The starting design was an antibody Fv whose heavy and light chains sat against an XRE family transcriptional regulator from Rhizobiaceae.

Target: MSMTTPILHEVTKVSATQDVDVYIVNVDLTDMNGERYVCDYCSRPDDSFGLNPIIRAWLTDNPDFPIDPYVPPAEPTAEELRAMMPPISPRQLRLALVRNGHSLASVDAAISALPDGQEKEESQIAWEYGTSFERLSPTLQAVAGALQMAPESVDVMWSQALAI

Starting design: VH: EVQLVESGGGLVQPGGSLRLSCAASGFTLSDYLMHWVRQAPGKGLEWVASILPDSGFTYYADSVKGRFTISADTSKNTAYLQMNSLRAEDTAVYYCARTYVLIMYYWGQGTLVTVSS VL: DIQMTQSPSSLSASVGDRVTITCRASQRIYSGFFLAWYQQKPGKAPKLLIYSANRLASGVPSRFSGSRSGTDFTLTISSLQPEDFATYYCQQTWLPSSLTFGQGTKVEIK

Modelled complex:
Amino acid sequence: MSMTTPILHEVTKVSATQDVDVYIVNVDLTDMNGERYVCDYCSRPDDSFGLNPIIRAWLTDNPDFPIDPYVPPAEPTAEELRAMMPPISPRQLRLALVRNGHSLASVDAAISALPDGQEKEESQIAWEYGTSFERLSPTLQAVAGALQMAPESVDVMWSQALAI
Amino acid sequence: EVQLVESGGGLVQPGGSLRLSCAASGFTLSDYLMHWVRQAPGKGLEWVASILPDSGFTYYADSVKGRFTISADTSKNTAYLQMNSLRAEDTAVYYCARTYVLIMYYWGQGTLVTVSS
Amino acid sequence: DIQMTQSPSSLSASVGDRVTITCRASQRIYSGFFLAWYQQKPGKAPKLLIYSANRLASGVPSRFSGSRSGTDFTLTISSLQPEDFATYYCQQTWLPSSLTFGQGTKVEIK
């Protein structure tokens, strides 16, 4: 059985890339196996294989089609990455702090030194009664700041805690 | 801009010693987990050692424990790898790397260590 | 220690091909957060490609993707380009006393 000639049914979007004359093209097509689908295709000017030739022909035939400008993805912030870290239990947190040289008394002192008010009381409650701790919890960040732990040191401690 | 520059590689006989340096710029070394990663010719990446200068904690691969020592001099913003009792299998390009939230995001150019008679 | 086993160790492919590289952890990694992929070209340092198992590093084209199924992690290149001929490494970063890379997968023309 001979393979079918691919059919390009629609182009809905063309986006520039960091490389000149290389585009991400959103296409509705029927491929050489006769399967129809929608996909994003990275089209290069000198690739003569696969689906690229029909896409390049379309680009040549449609020079006025709008091209979305290239927008590089932003580098993730440290906060975004830390938000993705798994939570730990109260036992894990306490053991990890002690194993990193911080007495529980020093942690209690750090919380007690917070400015009086709702945030301090919520930190005391979270420390005493919390059932899990997030990497970015306000209590943890206040304690780490008071203990003069660099944020990357807390990241290592978190990784260690997850193994307990 | 974060930059890491390795130096101190060279030719050394088996049983000899060598100290590698990783000069850091664009960040405060003591705030970050630092690594040495090596790559033998034609082979893959092998983690060697790590230091967290803030806490002084160090970690070593089993293949180098007792022979290699990682250290940091925060006043020079430089990490070091002291390599003793060198063996032919320690021949590699040695990279230093800095984490970004536990990920080895920043790498130096590498320095070649050749252990040969 | 967690061993990371990549397969295949090498492959030959043509521009435009779909390429899949698998990395298997010898034991369960707590979270995909601790899995990264690196690209390395000859004579160059490795470059971060994917972090947290499935998120693209800045400047990495969308033809790259990552996924997880249990202890198996997959790097996929949907339409291989000339600049993608390189060696690819997975790494687990969960256990700081045992940061391990896979042995690498070399992707070659042909």
């Amino acid at each position: 059985m001979s393979m079918t000639t691919p059919i390009l049914h629609e182009v809905t979007k063309v986006s520039a890339t960091q490389d000149v004359d290389v585009y991400i093209v959103n296409v509705d097509l029927t491929d050489m196996n006769g399967e129809r689908y929608v996909c994003d295709y990275c089209s290069r000017p000198d690739d003569s294989f696969g689906l690229n030739p029909i896409i390049r022909a379309w680009l040549t035939d449609n020079p006025d089609f709008p091209i979305d400008p290239y927008v590089p993805p932003a580098e993730p912030t440290a906060e975004e990455l830390r938000a993705m870290m798994p939570p730990i239990s109260p036992r894990q947190l306490r053991l990890a702090l002690v194993r990193n040289g911080h007495s529980l008394a020093s942690v209690d002192a750090a919380i007690s030194a917070l400015p009086d008010g709702q945030e301090k009381e919520e930190s005391q409650i979270a420390w005493e009664y919390g059932t899990s701790f997030e990497r970015l919890s306000p209590t943890l960040q206040a304690v780490a700041g008071a203990l003069q732990m660099a944020p990357e040191s807390v990241d290592v401690m978190w990784s260690q805690a997850l193994a307990i | 801009e974060v930059q890491l520059v390795e130096s101190g590689g060279g030719l050394v006989q088996p049983g000899g010693s060598l100290r590698l340096s990783c000069a850091a710029s664009g960040f405060t070394l003591s705030d970050y987990l630092m690594h040495w990663v090596r790559q033998a010719p034609g082979k893959g990446l092998e983690w060697v050692a790590s230091i967290l200068p803030d806490s002084g904690f160090t970690y070593y691969a089993d293949s180098v424990k007792g022979r290699f020592t990682i250290s940091a001099d925060t006043s020079k913003n430089t990490a070091y790898l002291q390599m003793n009792s060198l063996r032919a299998e320690d021949t590699a390009v040695y990279y230093c790397a800095r984490t970004y939230v536990l990920i080895m995001y920043y790498w130096g150019q590498g320095t070649l260590v050749t252990v040969s008679s | 220690d967690i061993q990371m086993t990549q397969s295949p160790s090498s492959l030959s492919a043509s521009v435009g091909d779909r390429v899949t590289i698998t990395c298997r952890a010898s034991q369960r990694i707590y979270s995909g957060f601790f899995l990264a992929w690196y690209q390395q070209k000859p004579g160059k340092a490795p470059k971060l490609l994917i972090y947290s198992a499935n998120r693209l590093a800045s400047g990495v084209p969308s033809r790259f993707s990552g996924s997880r199924s249990g202890t198996d992690f997959t790097l996929t290149i949907s339409s291989l380009q000339p600049e993608d001929f390189a060696t690819y490494y997975c790494q687990q970063t969960w256990l700081p006393s045992s940061l391990t890379f896979g042995q690498g997968t070399k992707v070659e023309i042909k």

Numbering runs sequentially along each chain. Heavy CDR-H3 bridged two target helices, with V101 against the target's A78, L81 and R82, and L102 against its D155 and V156. Heavy CDR-H2 met the target around S153, while light-chain aromatics covered its M84, P86 and L162. Nothing was measured in a lab: every structure and outcome here came from a prediction model.

## Round 1: CDR-H2 and CDR-H3

One would expect heavy D54P/V101I/I103L to bind much more weakly than the parent. D54 had hydrogen-bonded to the target's S153 and A150 backbone, V101 had nestled against its A78, L81 and R82, and I103 had grazed its L81. Proline cannot make aspartate's bonds, and isoleucine may have crowded the site, but the model could not place this variant reliably, leaving the cause open.

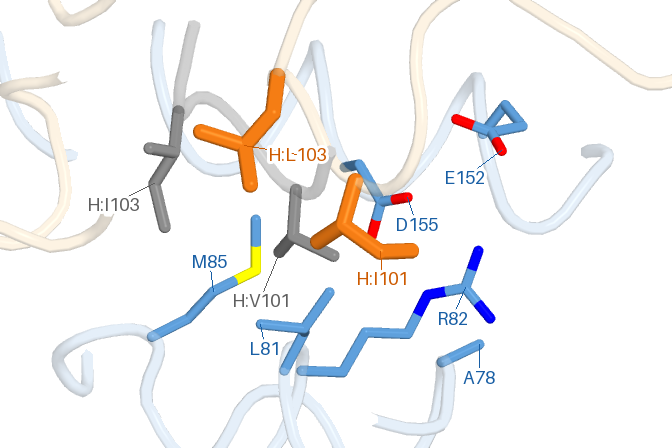
Heavy V101I/I103L near the target's A78, L81, R82 and E152, with old side chains gray, new ones orange and target residues blue. These views use one predicted model apiece and draw its polar contacts as dashes; the discussion ignores those that don't recur across predictions.

## Round 2: Heavy 103

Heavy I103P sharply weakened predicted binding. The faint touch on the target's L81 disappeared, and neighboring heavy L102 lost the target's V156. Proline restricts the backbone, so it probably distorted the loop.

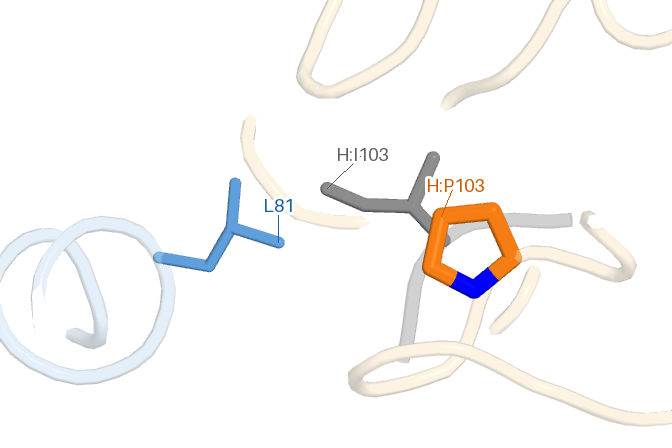
Heavy I103P and the target's L81.

## Round 3: Heavy 105

There was reason to expect that heavy Y105R made binding stronger. Tyrosine had leaned on the target's E75 and hydrogen-bonded to it. Arginine formed a salt bridge instead, and its positive charge plausibly suited this acidic loop residue better. The variant became the parent.

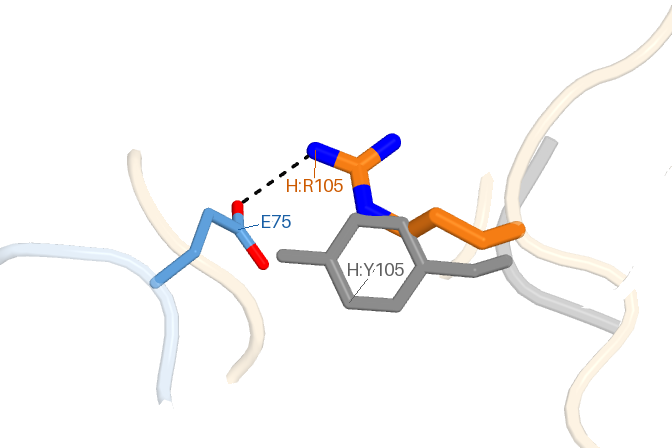
Heavy Y105R beside the target's E75.

## Round 4: Heavy 57, 102 and 105

Next to the parent, heavy F57L/L102Y/R105K was predicted to bind worse. Lysine kept the salt bridge, but L57 only brushed the target's N100, where phenylalanine had rested. Y102 traded the target's D155 and V156 for L81 and M85, and heavy D54 lost its bonds to the target's A150 and S153. The larger ring may have shifted the fit, though it was never tested alone.

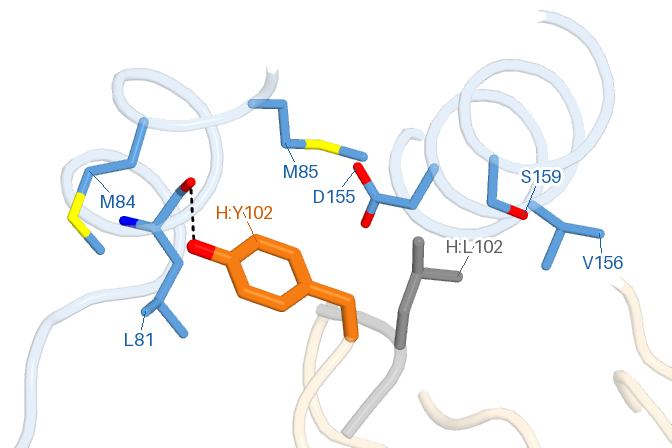
Heavy L102Y among the target's L81, M85, D155 and V156.

## Round 5: Heavy 33 and 54, light 58

In the model, heavy L33W/D54L with light S58W seemed to strongly disfavor complex formation. Heavy W33 kept leucine's contact with the target's V156 and added E152, while light W58 swapped a bond to the target's P73 backbone for contact with E75 and P76. Heavy L54 could not reproduce aspartate's hydrogen bonds, and heavy L52 came away from the target's V156. Added bulk, lost polarity or both could have been responsible.

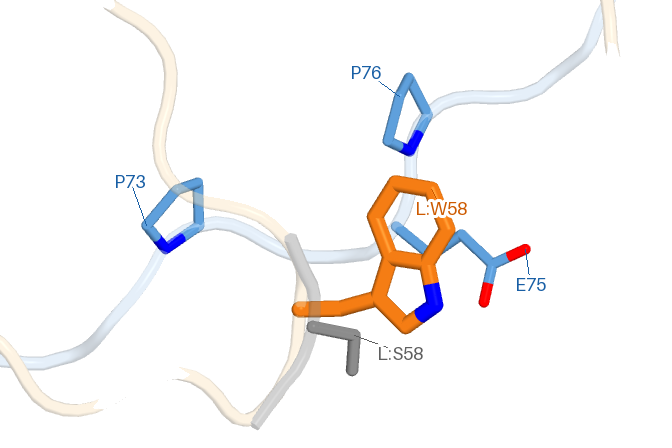
Light S58W near the target's P73, E75 and P76, with the old binder laid onto the new pose.

## Round 6: Heavy 105

One would expect heavy R105N to bind more weakly than the parent. Short, neutral asparagine gave up the salt bridge to the target's E75 and found no lasting partner. Heavy T99 also lost its bond to the target's E152. This supported the idea that reach and charge mattered at 105.

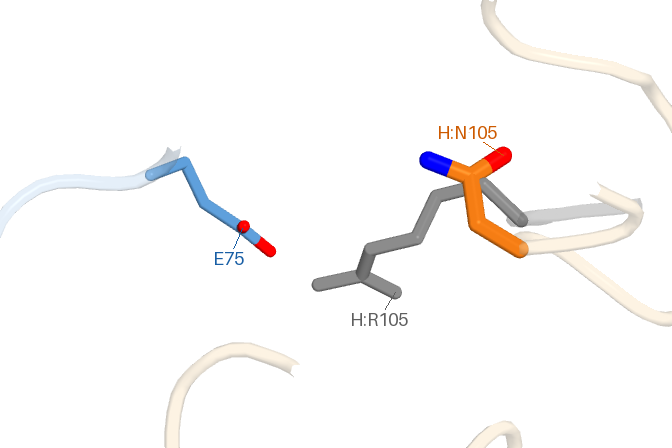
Heavy R105N and the target's E75.

## Round 7: Heavy 52

Heavy L52H left predicted binding about where it was. Histidine preserved leucine's contacts with the target's S153 and V156 and added a hydrogen bond to S153. Heavy D54 and T99 lost bonds to the target's A150 and E152, respectively, so gains and losses may have canceled. The parent kept leucine.

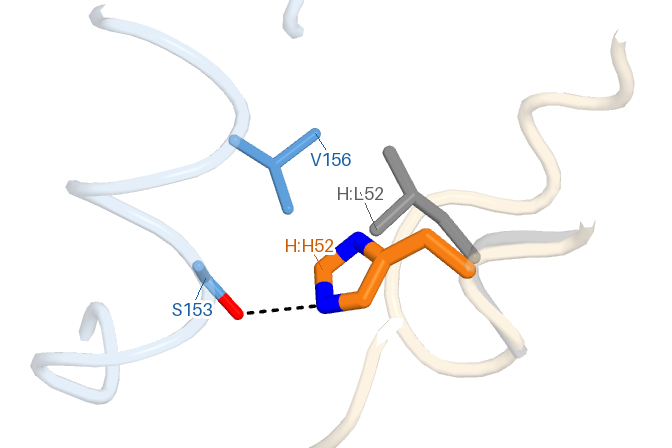
Heavy L52H against the target's S153 and V156, with the old binder laid onto the new pose.

## Round 8: Heavy 99 and 105, light 94

There was reason to expect that heavy T99D/R105Y with light W94F made binding weaker. Heavy D99 lost threonine's bond to the target's E152, whose like charge could repel it. Heavy Y105 gave up the salt bridge, undoing round 3. Light F94 still lay against the target's L162 and A163, but without tryptophan's hydrogen bonding to S159.

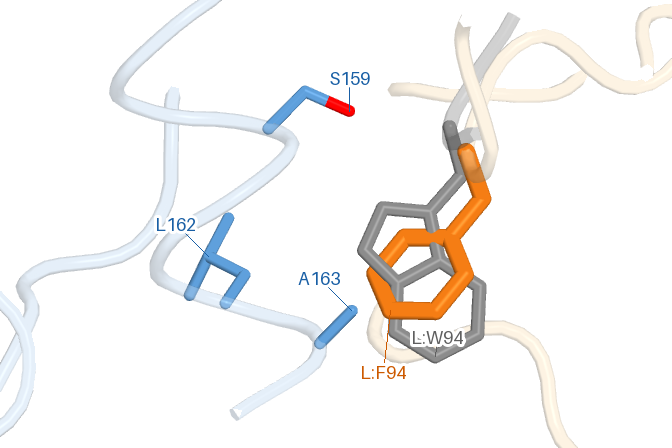
Light W94F beside the target's S159, L162 and A163.

## Round 9: Heavy 32 and 100, light 94

Heavy Y32R/Y100I with light W94Y was predicted to bind worse than the parent. Heavy R32 turned a contact with the target's E152 into a salt bridge, and light Y94 held on to its L162 and A163. Heavy I100 lost tyrosine's bonds to the target's P76 and A78 backbone, while heavy L33 and L52 both slipped off its V156. The new charge pair apparently did not offset the other changes.

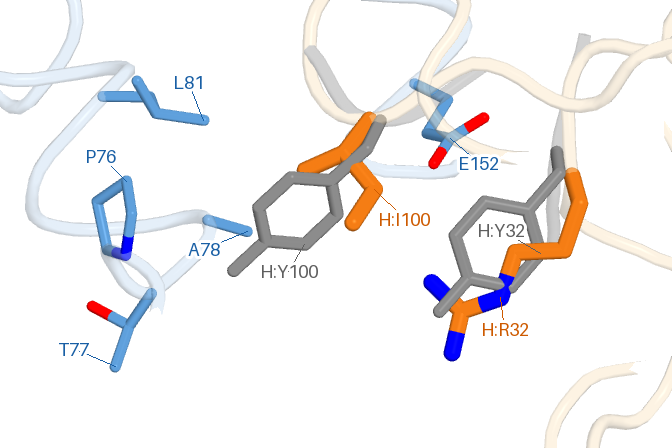
Heavy Y32R/Y100I with the target's P76, A78, L81 and E152.

## Round 10: Heavy 100, light 55 and 97

Relative to the parent, heavy Y100V with light R55Y/S97E seemed to favor complex formation in the model. Light E97 hydrogen-bonded to the target's Q160, which serine had not engaged. Light Y55 kept arginine's contact with the target's M84, and aromatic rings generally pair well with methionine. Heavy V100 only skimmed the target, so tyrosine's backbone bonds there appeared dispensable. All three mutations were carried forward, their individual contributions unknown.

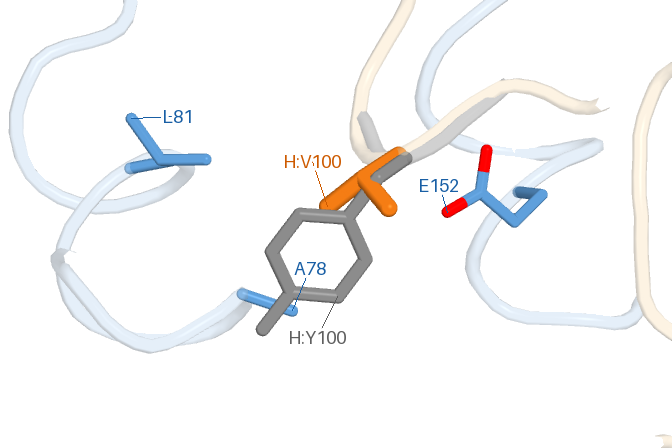
Heavy Y100V near the target's A78, L81 and E152, with the old binder laid onto the new pose.

## Round 11: Heavy 52

One would expect heavy L52W to bind far more weakly than the parent. Tryptophan touched the target's E152 and S153 but left V156. Heavy L33 lost that valine too, and heavy D54 lost its bonds to the target's A150 and S153. A site that accommodated leucine and histidine was probably too tight for the double ring.

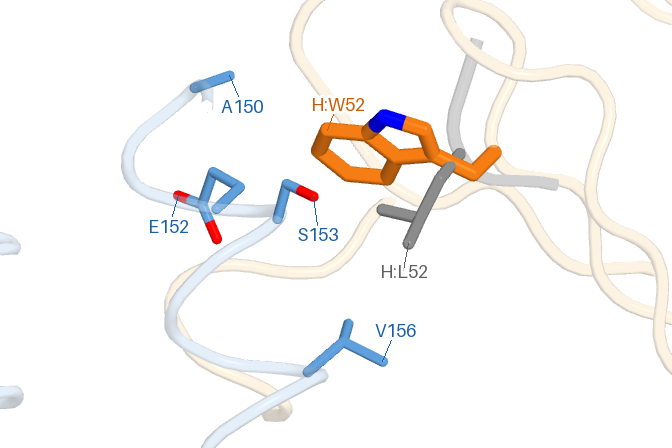
Heavy L52W among the target's A150, E152, S153 and V156.

## Round 12: Heavy 102, light 30 and 51

Heavy L102E with light Y30D/Y51R weakened predicted binding. Heavy E102 exchanged leucine's contacts with the target's D155 and V156 for a hydrogen bond to S159. Light D30 abandoned the target's P86 and L162, and light R51 kept its L81 but lost P76. Charged side chains likely made poor covers for these largely nonpolar surfaces.

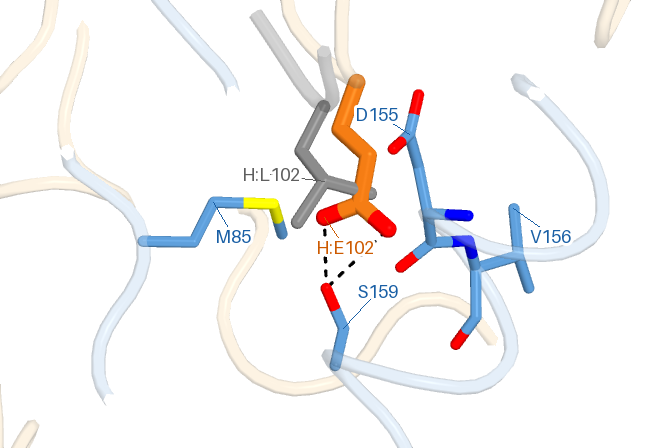
Heavy L102E near the target's D155, V156 and S159.

## Round 13: Heavy 52 and 57

There was reason to expect that heavy L52Y/F57N made binding weaker. Y52 retained the target's V156 but lost S153, and N57 dropped phenylalanine's contact with its N100. Heavy Y59 and light P96 also let go of the target's Q160. Either crowding at 52 or the missing ring at 57 could explain the result.

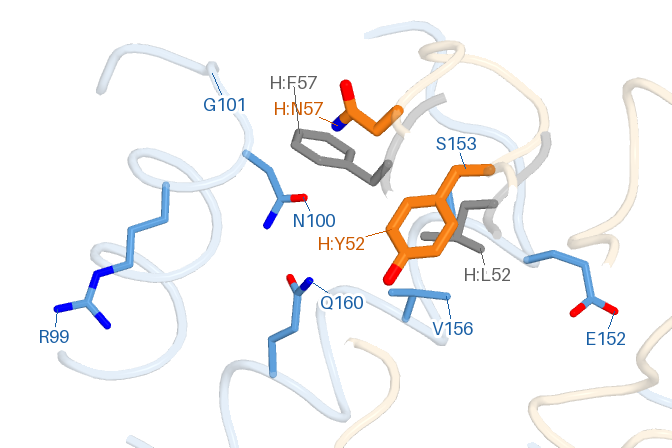
Heavy L52Y/F57N with the target's N100, S153, V156 and Q160.

## Round 14: Heavy 30 and 103

Next to the parent, heavy S30Y/I103R was predicted to bind better. The old residues had only grazed the target's A150 and L81, and neither replacement made a persistent contact, so the contacts did not explain the gain. Both mutations were kept.

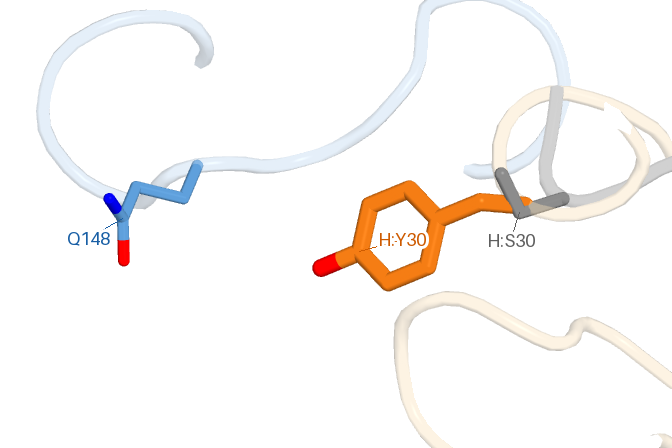
Heavy S30Y and the target's Q148.

## Round 15: Light 94

Light W94T seemed to leave predicted complex formation essentially unaffected. Threonine gave up tryptophan's contacts with the target's L162 and A163 and only brushed S159. The ring apparently mattered less than its contacts suggested, though the parent retained it.

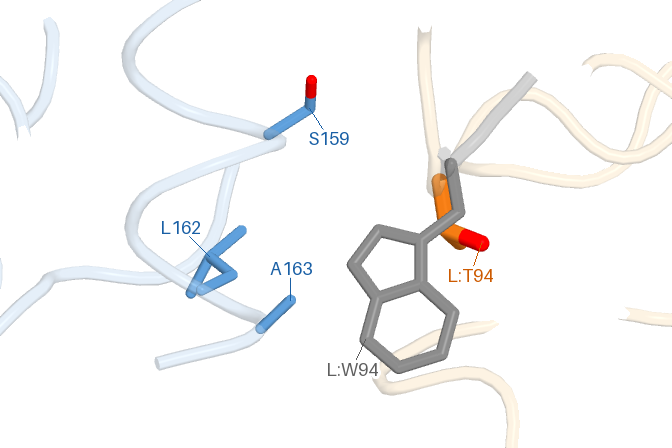
Light W94T beside the target's S159, L162 and A163.

## What the target wants

The best design came from round 14 and carried heavy S30Y/Y100V/I103R/Y105R and light R55Y/S97E. It had a confidently modelled interface and was predicted to bind far better than the start.

Best design: VH: EVQLVESGGGLVQPGGSLRLSCAASGFTLYDYLMHWVRQAPGKGLEWVASILPDSGFTYYADSVKGRFTISADTSKNTAYLQMNSLRAEDTAVYYCARTVVLRMRYWGQGTLVTVSS VL: DIQMTQSPSSLSASVGDRVTITCRASQRIYSGFFLAWYQQKPGKAPKLLIYSANYLASGVPSRFSGSRSGTDFTLTISSLQPEDFATYYCQQTWLPESLTFGQGTKVEIK

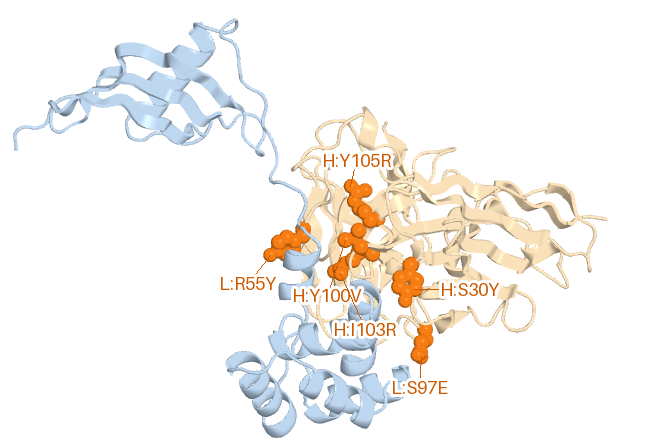
The final complex, with the target pale blue, the binder pale orange and side chains that differ from the start as orange spheres.

The predictions favor a long, positive side chain at heavy 105, with arginine facing the target's E75 as the clearest single gain. They also favor modest side chains around the target's V156: leucine or histidine at heavy 52 and, on evidence from combined mutations, leucine at heavy 33 and 102.

The rest of the interface was never tested one position at a time. The favored design placed heavy V101 against the target's A78, L81 and R82, and heavy F57 against its N100. Light aromatics at 30, 33, 34, 51 and 55 covered the target's nonpolar P76, L81, M84, M85, P86 and L162. Hydrogen bonds joined heavy D54 to the target's A150 and S153, heavy T99 to its E152, and heavy Y59 and light E97 to its Q160. Large rings at heavy 100 and light 94 appeared optional.

The predictions argue most clearly against proline at heavy 103, tryptophan at heavy 52 and asparagine at heavy 105. More tentatively, they discourage removing heavy D54's hydrogen bonds, placing an acid beside the target's E152, or covering its nonpolar patches with charges.